The surface this nanobody covers is mostly helical, with a stretch of strand and loop at one edge. It mixes exposed hydrophobic side chains with several positive charges, and it belongs to an ATPase from Eubacteriales, of which the sequence here may be a single domain. Every structure below is a prediction, and every statement about binding is inferred from those models, with nothing measured.

Target sequence: MKVRKRDGSLQSFDIDKIKLTLERVSDSLNMPFTGSDLRILTKVIEEEVLKTSKEVIDSGEIHKIVVDTLVKFNFKQIAEAYDNFK

Starting nanobody: QVQLQESGGGLVQPGGSLRLSCAASGSDGRIFLMGWYRQAPGKQREQVATIVFIGITKYADSVKGRFTISRDNAKNTVYLQMNSLKPEDTAVYYCNADWFEDDWDLEESWGQGTQVTVSS

Predicted starting complex, target first:
């Protein structure tokens, strides 16, 4: 699966990039995830991305999946910071 | 790529003050987090202070109350005001930024470092 970035370039999908992002964002807000929560969030996000069955997914669609997952698991402040940073 | 340039390091007496600056340049990517790390000889690099684009700050316990981080989003510049400096603050100070070129891909940039020496 490839990710189409906003500039049209392609990049391999890598769930570890999302995991790093979640760690850095939550830590910077003084709201670090537990290891358990981080594993669940990354698993759910990966499943939602793969569920699209796309060879190429837009980066904006991944962004929305991340935001929606954070809200679903009641990490609303982290979701707001991540979402408002575009 | 975001590129970082530190300035403001130097030699200062104990109890003195310095102000570090770090200017970001490069692509039009938005910078989510900026901060300062330091590394003293023989020690691991440690976080000193960070600031999110919305103003939330984090400080190491060892600098709390003495150092103040601030950020000018219009200039993509972060500042570290260092007051009441101690010999233990002697280190190379590195600017760090987390930035998104795109909606999902977090990138990290480091400066080259600026030496701060606190010595009588």
């Amino acid at each position: 699966m490839k990710v189409r970035k906003r500039d049209g370039s392609l990049q391999s999908f890598d769930i570890d990039k999302i995991k790093l992002t979640l760690e850095r964002v939550s830590d910077s807000l003084n709201m670090p995830f537990t290891g358990s929560d981080l594993r669940i969030l990354t698993k759910v996000i990966e499943e939602e991305v793969l569920k699209t069955s796309k060879e190429v997914i837009d980066s904006g669609e991944i962004h929305k999946i991340v935001v929606d997952t954070l809200v679903k698991f009641n990490f609303k402040q982290i979701a707001e910071a991540y979402d408002n940073f575009k | 790529q975001v590129q970082l340039q530190e300035s403001g390091g130097g030699l200062v007496q104990p109890g003195g003050s310095l102000r570090l600056s770090c200017a970001a340049s490069g692509s039009d990517g938005r910078i989510f987090l900026m901060g300062w790390y330091r590394q003293a000889p023989g020690k691991q690099r440690e976080q000193v202070a960070t600031i999110v684009f919305i103003g939330i700050t984090k400080y190491a316990d060892s600098v709390k109350g003495r150092f103040t981080i601030s950020r000018d989003n219009a200039k993509n510049t972060v500042y570290l005001q260092m007051n009441s400096l101690k010999p233990e603050d002697t280190a190379v100070y590195y600017c760090n930024a987390d930035w998104f070129e795109d909606d999902w891909d977090l990138e990290e940039s480091w400066g080259q470092g600026t030496q701060v020496t606190v010595s009588s």

Residues are numbered sequentially along each chain, without an antibody numbering scheme. At the outset, CDR1 and CDR2 lie over the target's Val25, Ser28, Leu29 and Phe85. The acidic CDR3 meets target Lys5, Arg6, Lys17 and Arg24, and sets a tryptophan among Val3, Ile18 and Ile62. Each step mutates the running best and is compared with it.

The first step makes Asp102Glu and Leu106Glu in CDR3. Asp102 rests against target Lys5 and hydrogen-bonds to Ser59 and the Arg6 backbone, while Leu106 touches Thr21 and Arg24. Predicted affinity is lower, and the starting design stays. The variant has no reliable pose, so any explanation is tentative: the longer acid may overshoot its partners, or a charge may suit position 106 poorly.

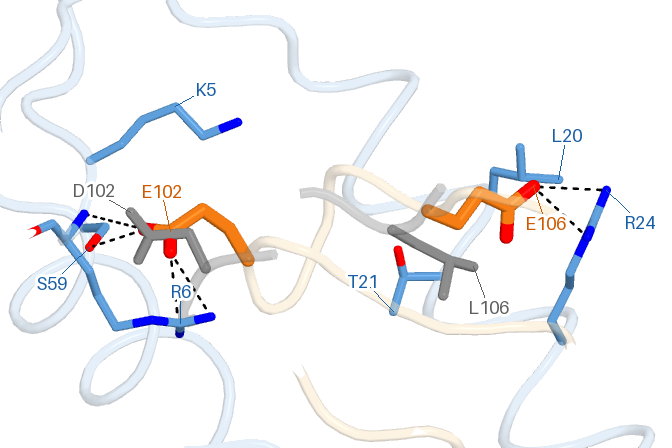
Asp102Glu and Leu106Glu near target Lys5, Arg6, Thr21, Arg24 and Ser59, with old side chains gray, new ones orange and target residues blue. The close-ups each come from a single predicted structure, whose polar contacts are dashed; the text counts only contacts that most of the models share.

Next come Phe32Pro and Thr57Tyr. The binder's Phe32 lies against target Val25 and Phe85, and Thr57 only grazes Asn30. This pair is expected to hurt and is dropped. Its placement on the target is uncertain, though proline plausibly removes a useful ring and constrains CDR1.

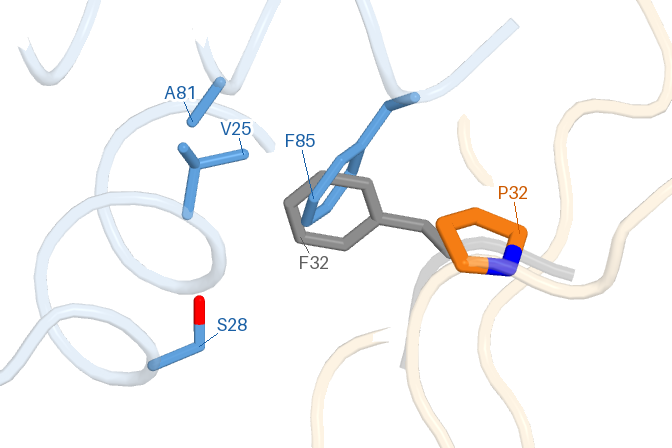
Phe32Pro beside target Val25, Ser28, Ala81 and Phe85.

Ile56Val shortens a side chain touching target Leu29, and Asp105Leu replaces an acid that hydrogen-bonds to Gln11 and forms a salt bridge with Lys17. The design is predicted to bind much more tightly and becomes the running best. Val56 still meets Leu29, while Leu105 settles against Lys17 and Ile18. Covering Ile18 and the hydrocarbon stem of the lysine may be worth more than an exposed ion pair, although the two mutations are not tested separately.

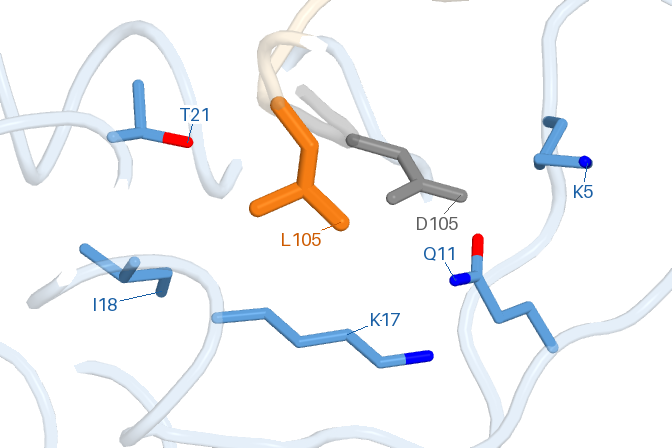
Asp105Leu with target Gln11, Lys17, Ile18 and Thr21.

The following step combines Asp103Leu with Leu106Met. Asp103 has a salt bridge to target Arg6, hydrogen-bonds to Ser59 and touches Gly60; Leu106 sits on Thr21. Predicted affinity is far lower, and neither mutation is kept. Leu103 contacts Arg6, Ser59, His63 and Lys86 with no side-chain polar bonds, and Met106 reaches Arg24. Between them, binder Trp104 loses a backbone hydrogen bond to Tyr82 and Leu105 leaves Ile18, suggesting that the loop is less well seated.

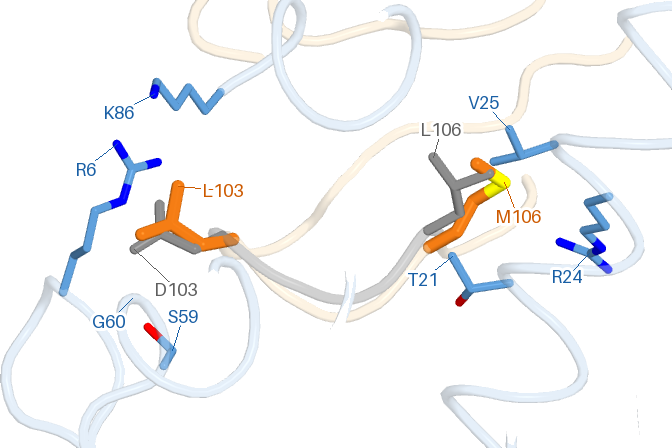
Asp103Leu and Leu106Met among target Arg6, Thr21, Arg24, Ser59 and Lys86.

Trp104Tyr changes the ring that occupies a pocket lined by target Val3, Phe13, Ile18, Ser59 and Ile62. The mutation is expected to help and is carried forward. Tyr104 gives up Phe13 but keeps the rest of that lining, adds His63 and hydrogen-bonds to Gln11; its backbone bond to Tyr82 survives. A smaller aromatic with a polar tip probably fits this partly polar pocket more comfortably.

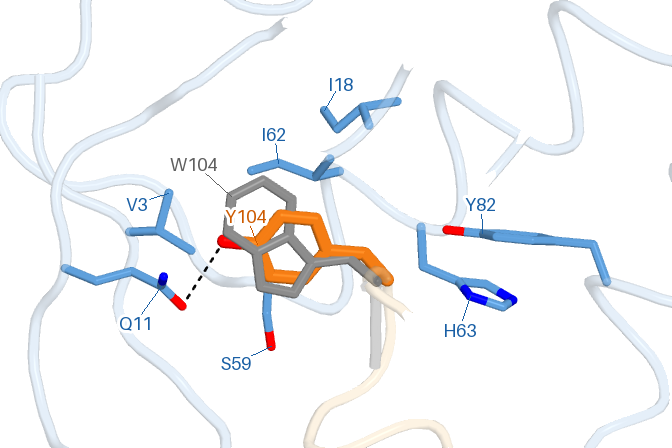
Trp104Tyr amid target Val3, Gln11, Ile18, Ser59, Ile62 and His63.

Phe100Lys and Tyr104Arg exchange two rings for positive charges. Phe100 lies against target Tyr82 and Phe85, and Tyr104 fills the pocket just described. The variant is predicted to bind far more weakly and is discarded. No dependable pose emerges, but stripping aromatic packing while bringing cations toward an already basic surface is a likely cause.

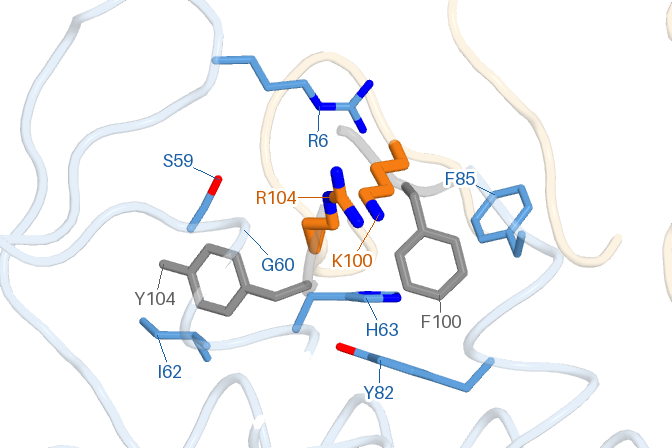
Phe100Lys and Tyr104Arg near target Arg6, Ile62, His63, Tyr82 and Phe85.

In CDR1, Gly29Ala adds a methyl group to a residue that just brushes target Phe85. Predicted affinity is essentially unchanged, and the glycine stays. Ala29 makes no lasting contact, although neighbouring Arg30 now touches target Lys86. The methyl seems to have nothing to rest on.

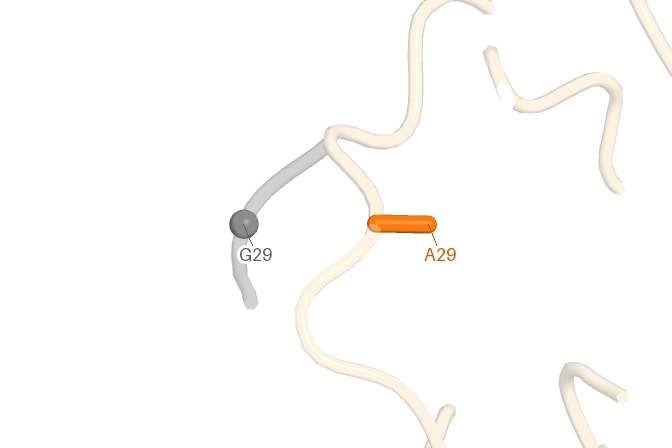
Gly29Ala, with the old binder overlaid on the new pose and no target residue near enough to draw.

Phe53His alters a CDR2 ring that contacts target Phe85. It comes with Asp103Tyr, which removes the acid paired with Arg6 and lying against Ser59. Together they are expected to help, and both enter the running best. His53 keeps Phe85, adds Asn84 and hydrogen-bonds to the Ala81 backbone. Tyr103 spreads across Arg6, Ser59, Gly60, His63 and Lys86, while binder Asp28 takes up a salt bridge with Arg6. The broad ring and that substitute pairing may offset the lost acid, but the histidine could equally account for the gain.

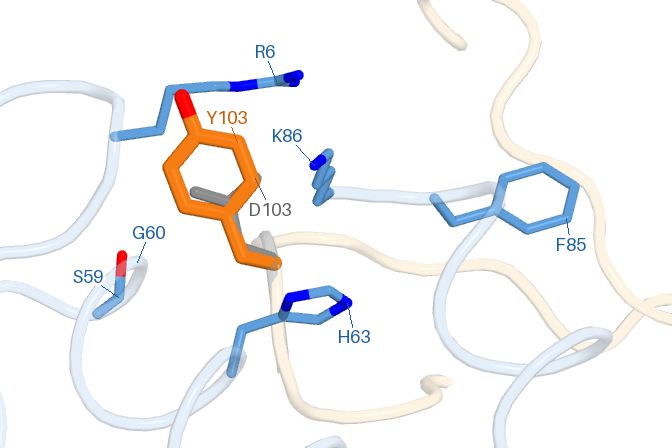
Asp103Tyr with target Arg6, Ser59, Gly60, His63 and Lys86.

Tyr103Phe and Tyr104Leu then replace the adjacent tyrosines, one spanning target Arg6 to Lys86 and the other reaching Val3, Ile18, Ser59, Ile62 and His63. Predicted affinity is lower, so the tyrosines remain. Phe103 loses Ser59 and Lys86, and the side chain of Leu104 retains only Ile18 and Ile62. The site appears to want more reach, and perhaps more polarity, than this pair supplies.

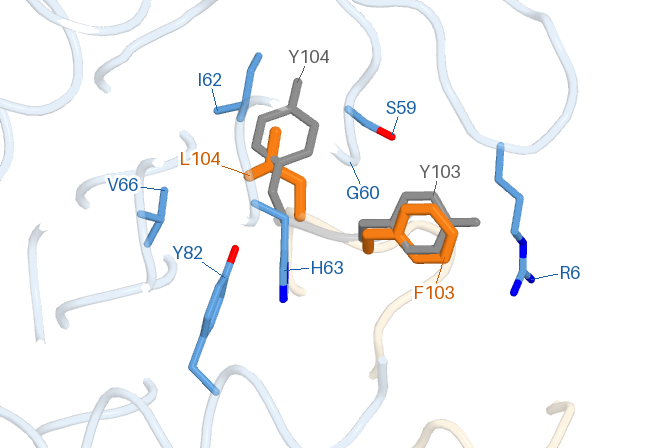
Tyr103Phe and Tyr104Leu near target Arg6, Ser59, Ile62, His63 and Tyr82.

Another step joins Gly29Leu to His53Ala. The binder's Gly29 is at the fringe of target Phe85, whereas His53 engages Ala81, Asn84 and Phe85. This combination is expected to hurt badly and is rejected. Leu29 finds no stable partner, and Ala53 holds only Phe85. Losing the histidine's hydrogen bond and packing is the visible cost, though a bulky replacement for glycine could also strain CDR1.

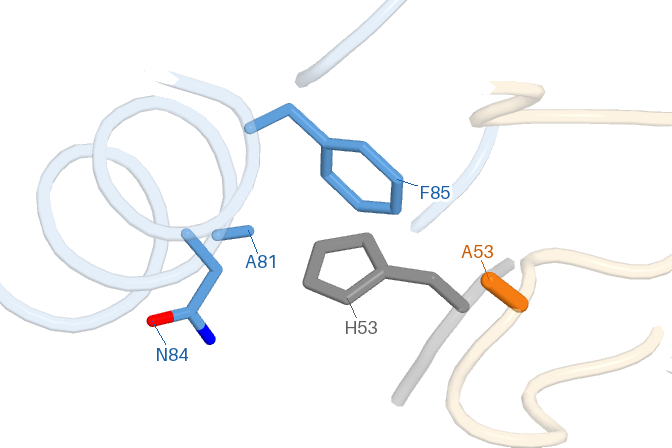
His53Ala beside target Ala81, Asn84 and Phe85.

Asp102Tyr acts alone on the acid that touches target Lys5 and hydrogen-bonds to Ser59 and the Arg6 backbone. The design is predicted to bind much more weakly, and Asp102 is retained. Tyr102 still meets Lys5 and bonds to Ser59 through its own backbone, but the link to Arg6 is gone. A short carboxylate probably fits these hydrogen-bond donors closely, which would also agree with the earlier glutamate result.

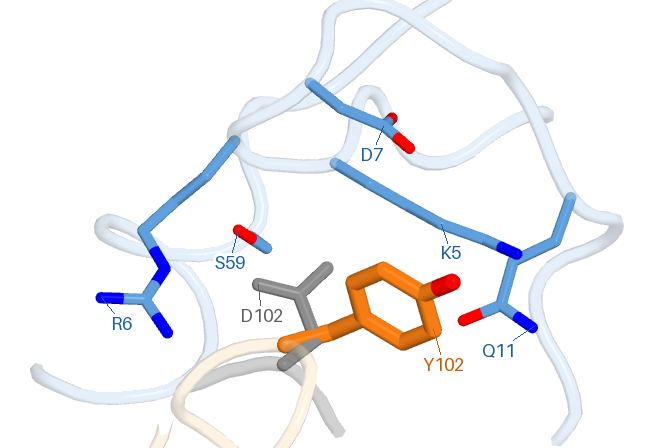
Asp102Tyr among target Lys5, Arg6, Asp7, Gln11 and Ser59.

Val56Phe and Leu106Phe enlarge two aliphatic side chains, the first touching target Leu29 and the second Thr21 and Arg24. Predicted affinity falls sharply, and the running best stands. Phe56 extends to Ser28 and Asn30 and Phe106 to Val25, while binder Thr57 loses its backbone hydrogen bond to Asn30. The added contacts do not explain the drop; the rings may crowd surfaces suited to smaller groups.

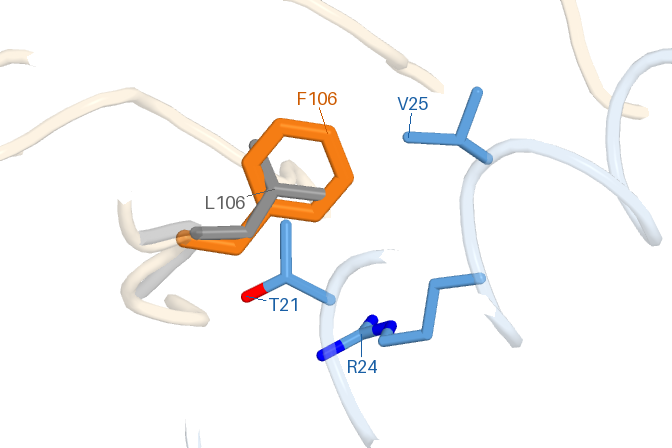
Leu106Phe against target Thr21, Arg24 and Val25.

Within CDR2, Ile54Leu is paired with Thr57Asp. Ile54 skims target Leu29, Ala81 and Asn84, and Thr57 hydrogen-bonds to Asn30 through its backbone. The pair is expected to hurt a great deal and is not adopted. Leu54 touches Ala81, but Asp57 comes away from the target. Binder Phe32, Leu33 and Val52 also lose their respective contacts with Ala81, Ser28 and Leu29, hinting that this whole side of the interface shifts.

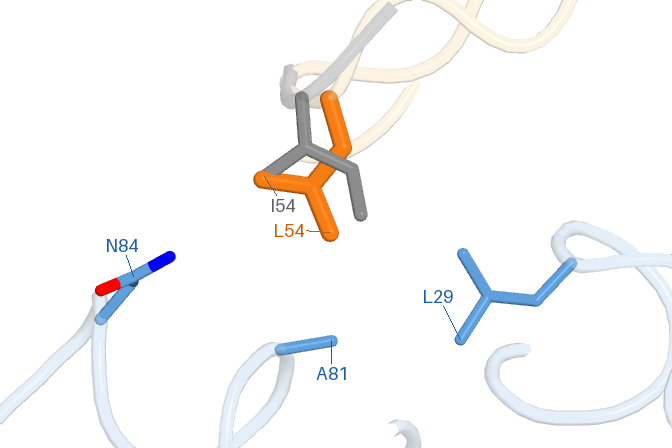
Ile54Leu near target Leu29, Ala81 and Asn84.

Glu101Asn neutralizes a residue that forms a salt bridge with target Lys5 while sitting near the like-charged Asp7. Predicted affinity is lower, so the glutamate stays. Asn101 has no persistent contact, and binder Asp102 rearranges, leaving Lys5 and moving close to Asp7. The salt bridge apparently outweighs the nearby repulsion and may help position its neighbour.

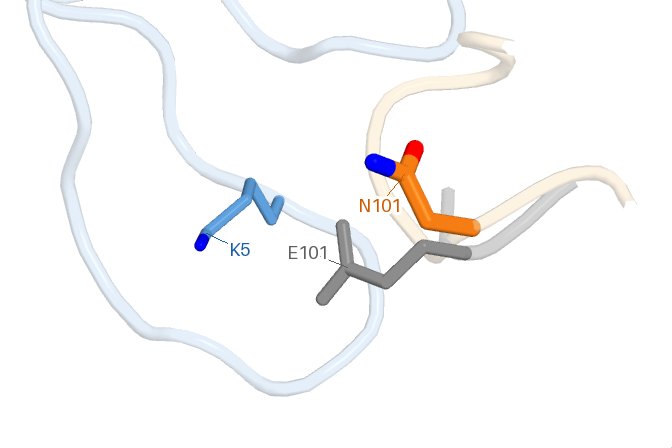
Glu101Asn with target Lys5.

Phe32Met and Leu106Ile are both hydrophobic exchanges. Phe32 contacts target Val25, Ala81 and Phe85; Leu106 touches Thr21 and Arg24, with a backbone hydrogen bond to Thr21. The variant is predicted to bind more weakly and is set aside. Met32 keeps only Val25, Ile106 loses its hold on the target, and binder Asp28 no longer pairs with Arg6. Shape seems to matter beyond hydrophobicity, at one or both positions.

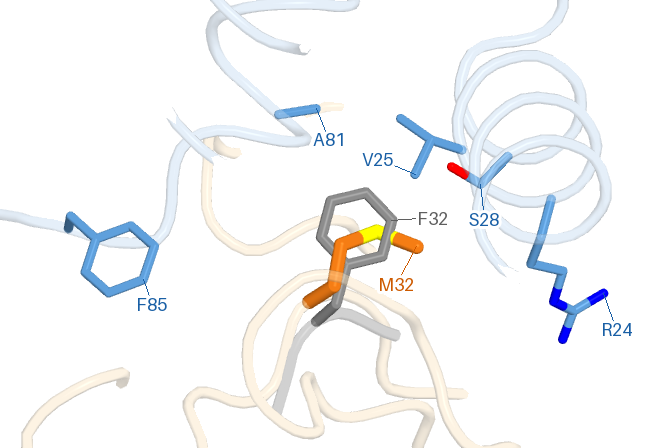
Phe32Met near target Val25, Ser28, Ala81 and Phe85.

Lys58Pro removes a side chain that hydrogen-bonds to the backbone of target Asp27 and leans on Asn30, while Asp98Tyr removes a salt bridge to Arg24. Predicted affinity is much lower, and both are dropped. Pro58 makes only glancing contact with Ser28, Tyr98 lies against Arg24 without a matching charge, and binder Thr57 loses its bond to Asn30. Either set of lost polar interactions could be responsible.

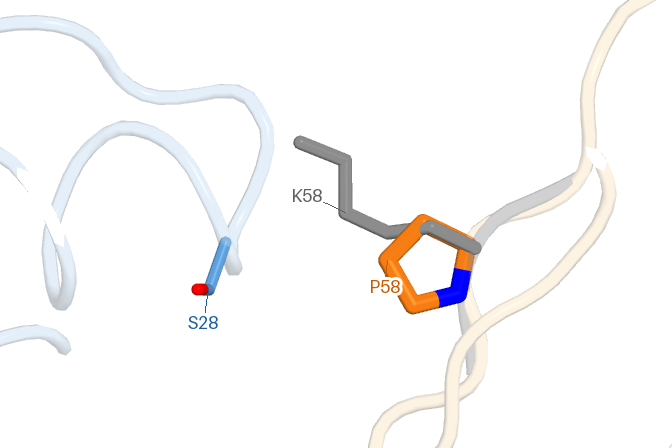
Lys58Pro beside target Ser28, with the old binder overlaid on the new pose.

Phe32Leu changes only the ring lying among target Val25, Ala81 and Phe85. It is expected to hurt severely, and the phenylalanine stays. Leu32 keeps Val25 and Ala81 but misses Phe85, and binder Arg30 loses both Phe85 and Arg6. Methionine also missed Phe85, which suggests that aromatic contact with this residue helps hold CDR1 in place.

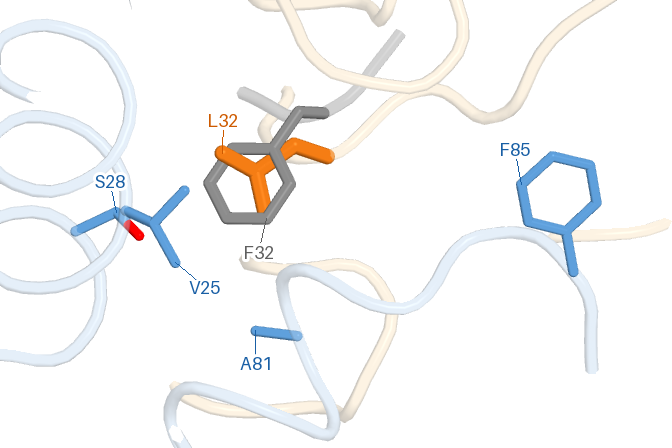
Phe32Leu with target Val25, Ser28, Ala81 and Phe85.

The best design overall carries Phe53His, Ile56Val, Asp103Tyr, Trp104Tyr and Asp105Leu. Its interface is modelled with confidence, and it is predicted to bind far more tightly than the starting nanobody.

Final sequence: QVQLQESGGGLVQPGGSLRLSCAASGSDGRIFLMGWYRQAPGKQREQVATIVHIGVTKYADSVKGRFTISRDNAKNTVYLQMNSLKPEDTAVYYCNADWFEDYYLLEESWGQGTQVTVSS

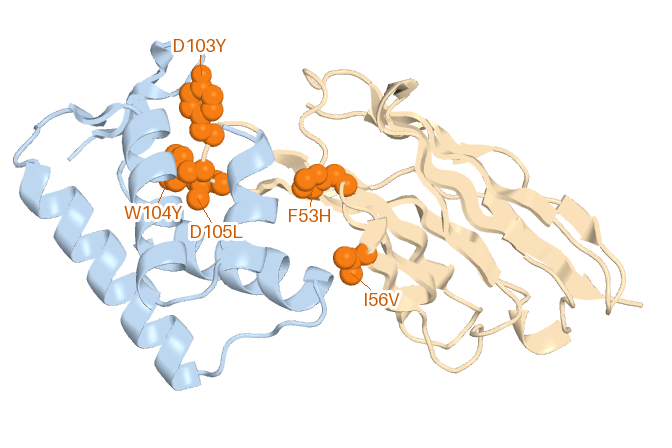
The whole final complex, with the target pale blue, the binder pale orange and side chains that differ from the start as orange spheres.

For this target, the predictions favor aromatic cover around Phe85, supplied by binder Phe32 and Phe100, with a histidine at 53 that can also bond to the target's Ala81 backbone. In CDR3 they favor tyrosine at 104 for the pocket at Ile18 and Ile62, tyrosine at 103 across Arg6 and His63, and leucines at 105 and 106 along the helix bearing Lys17 and Thr21. Single mutations support the choices at 32 and 104, while the others rest on pairs.

The favored acids are those with well-placed partners: binder Glu101 against target Lys5, Asp102 bonding to Ser59 and the Arg6 backbone, and, less certainly, Asp98 against Arg24. Not every salt bridge needs preserving, since those at 103 and 105 are given up in steps that raise predicted affinity. Along CDR2, the models favor a compact Val56 on target Leu29 and intact hydrogen bonds from binder Thr57 and Lys58. They argue against a non-aromatic residue at 32, positive charges at 100 and 104 together, prolines in the contact loops, and extra bulk at 56, 102 or 106, even where it touches more of the target.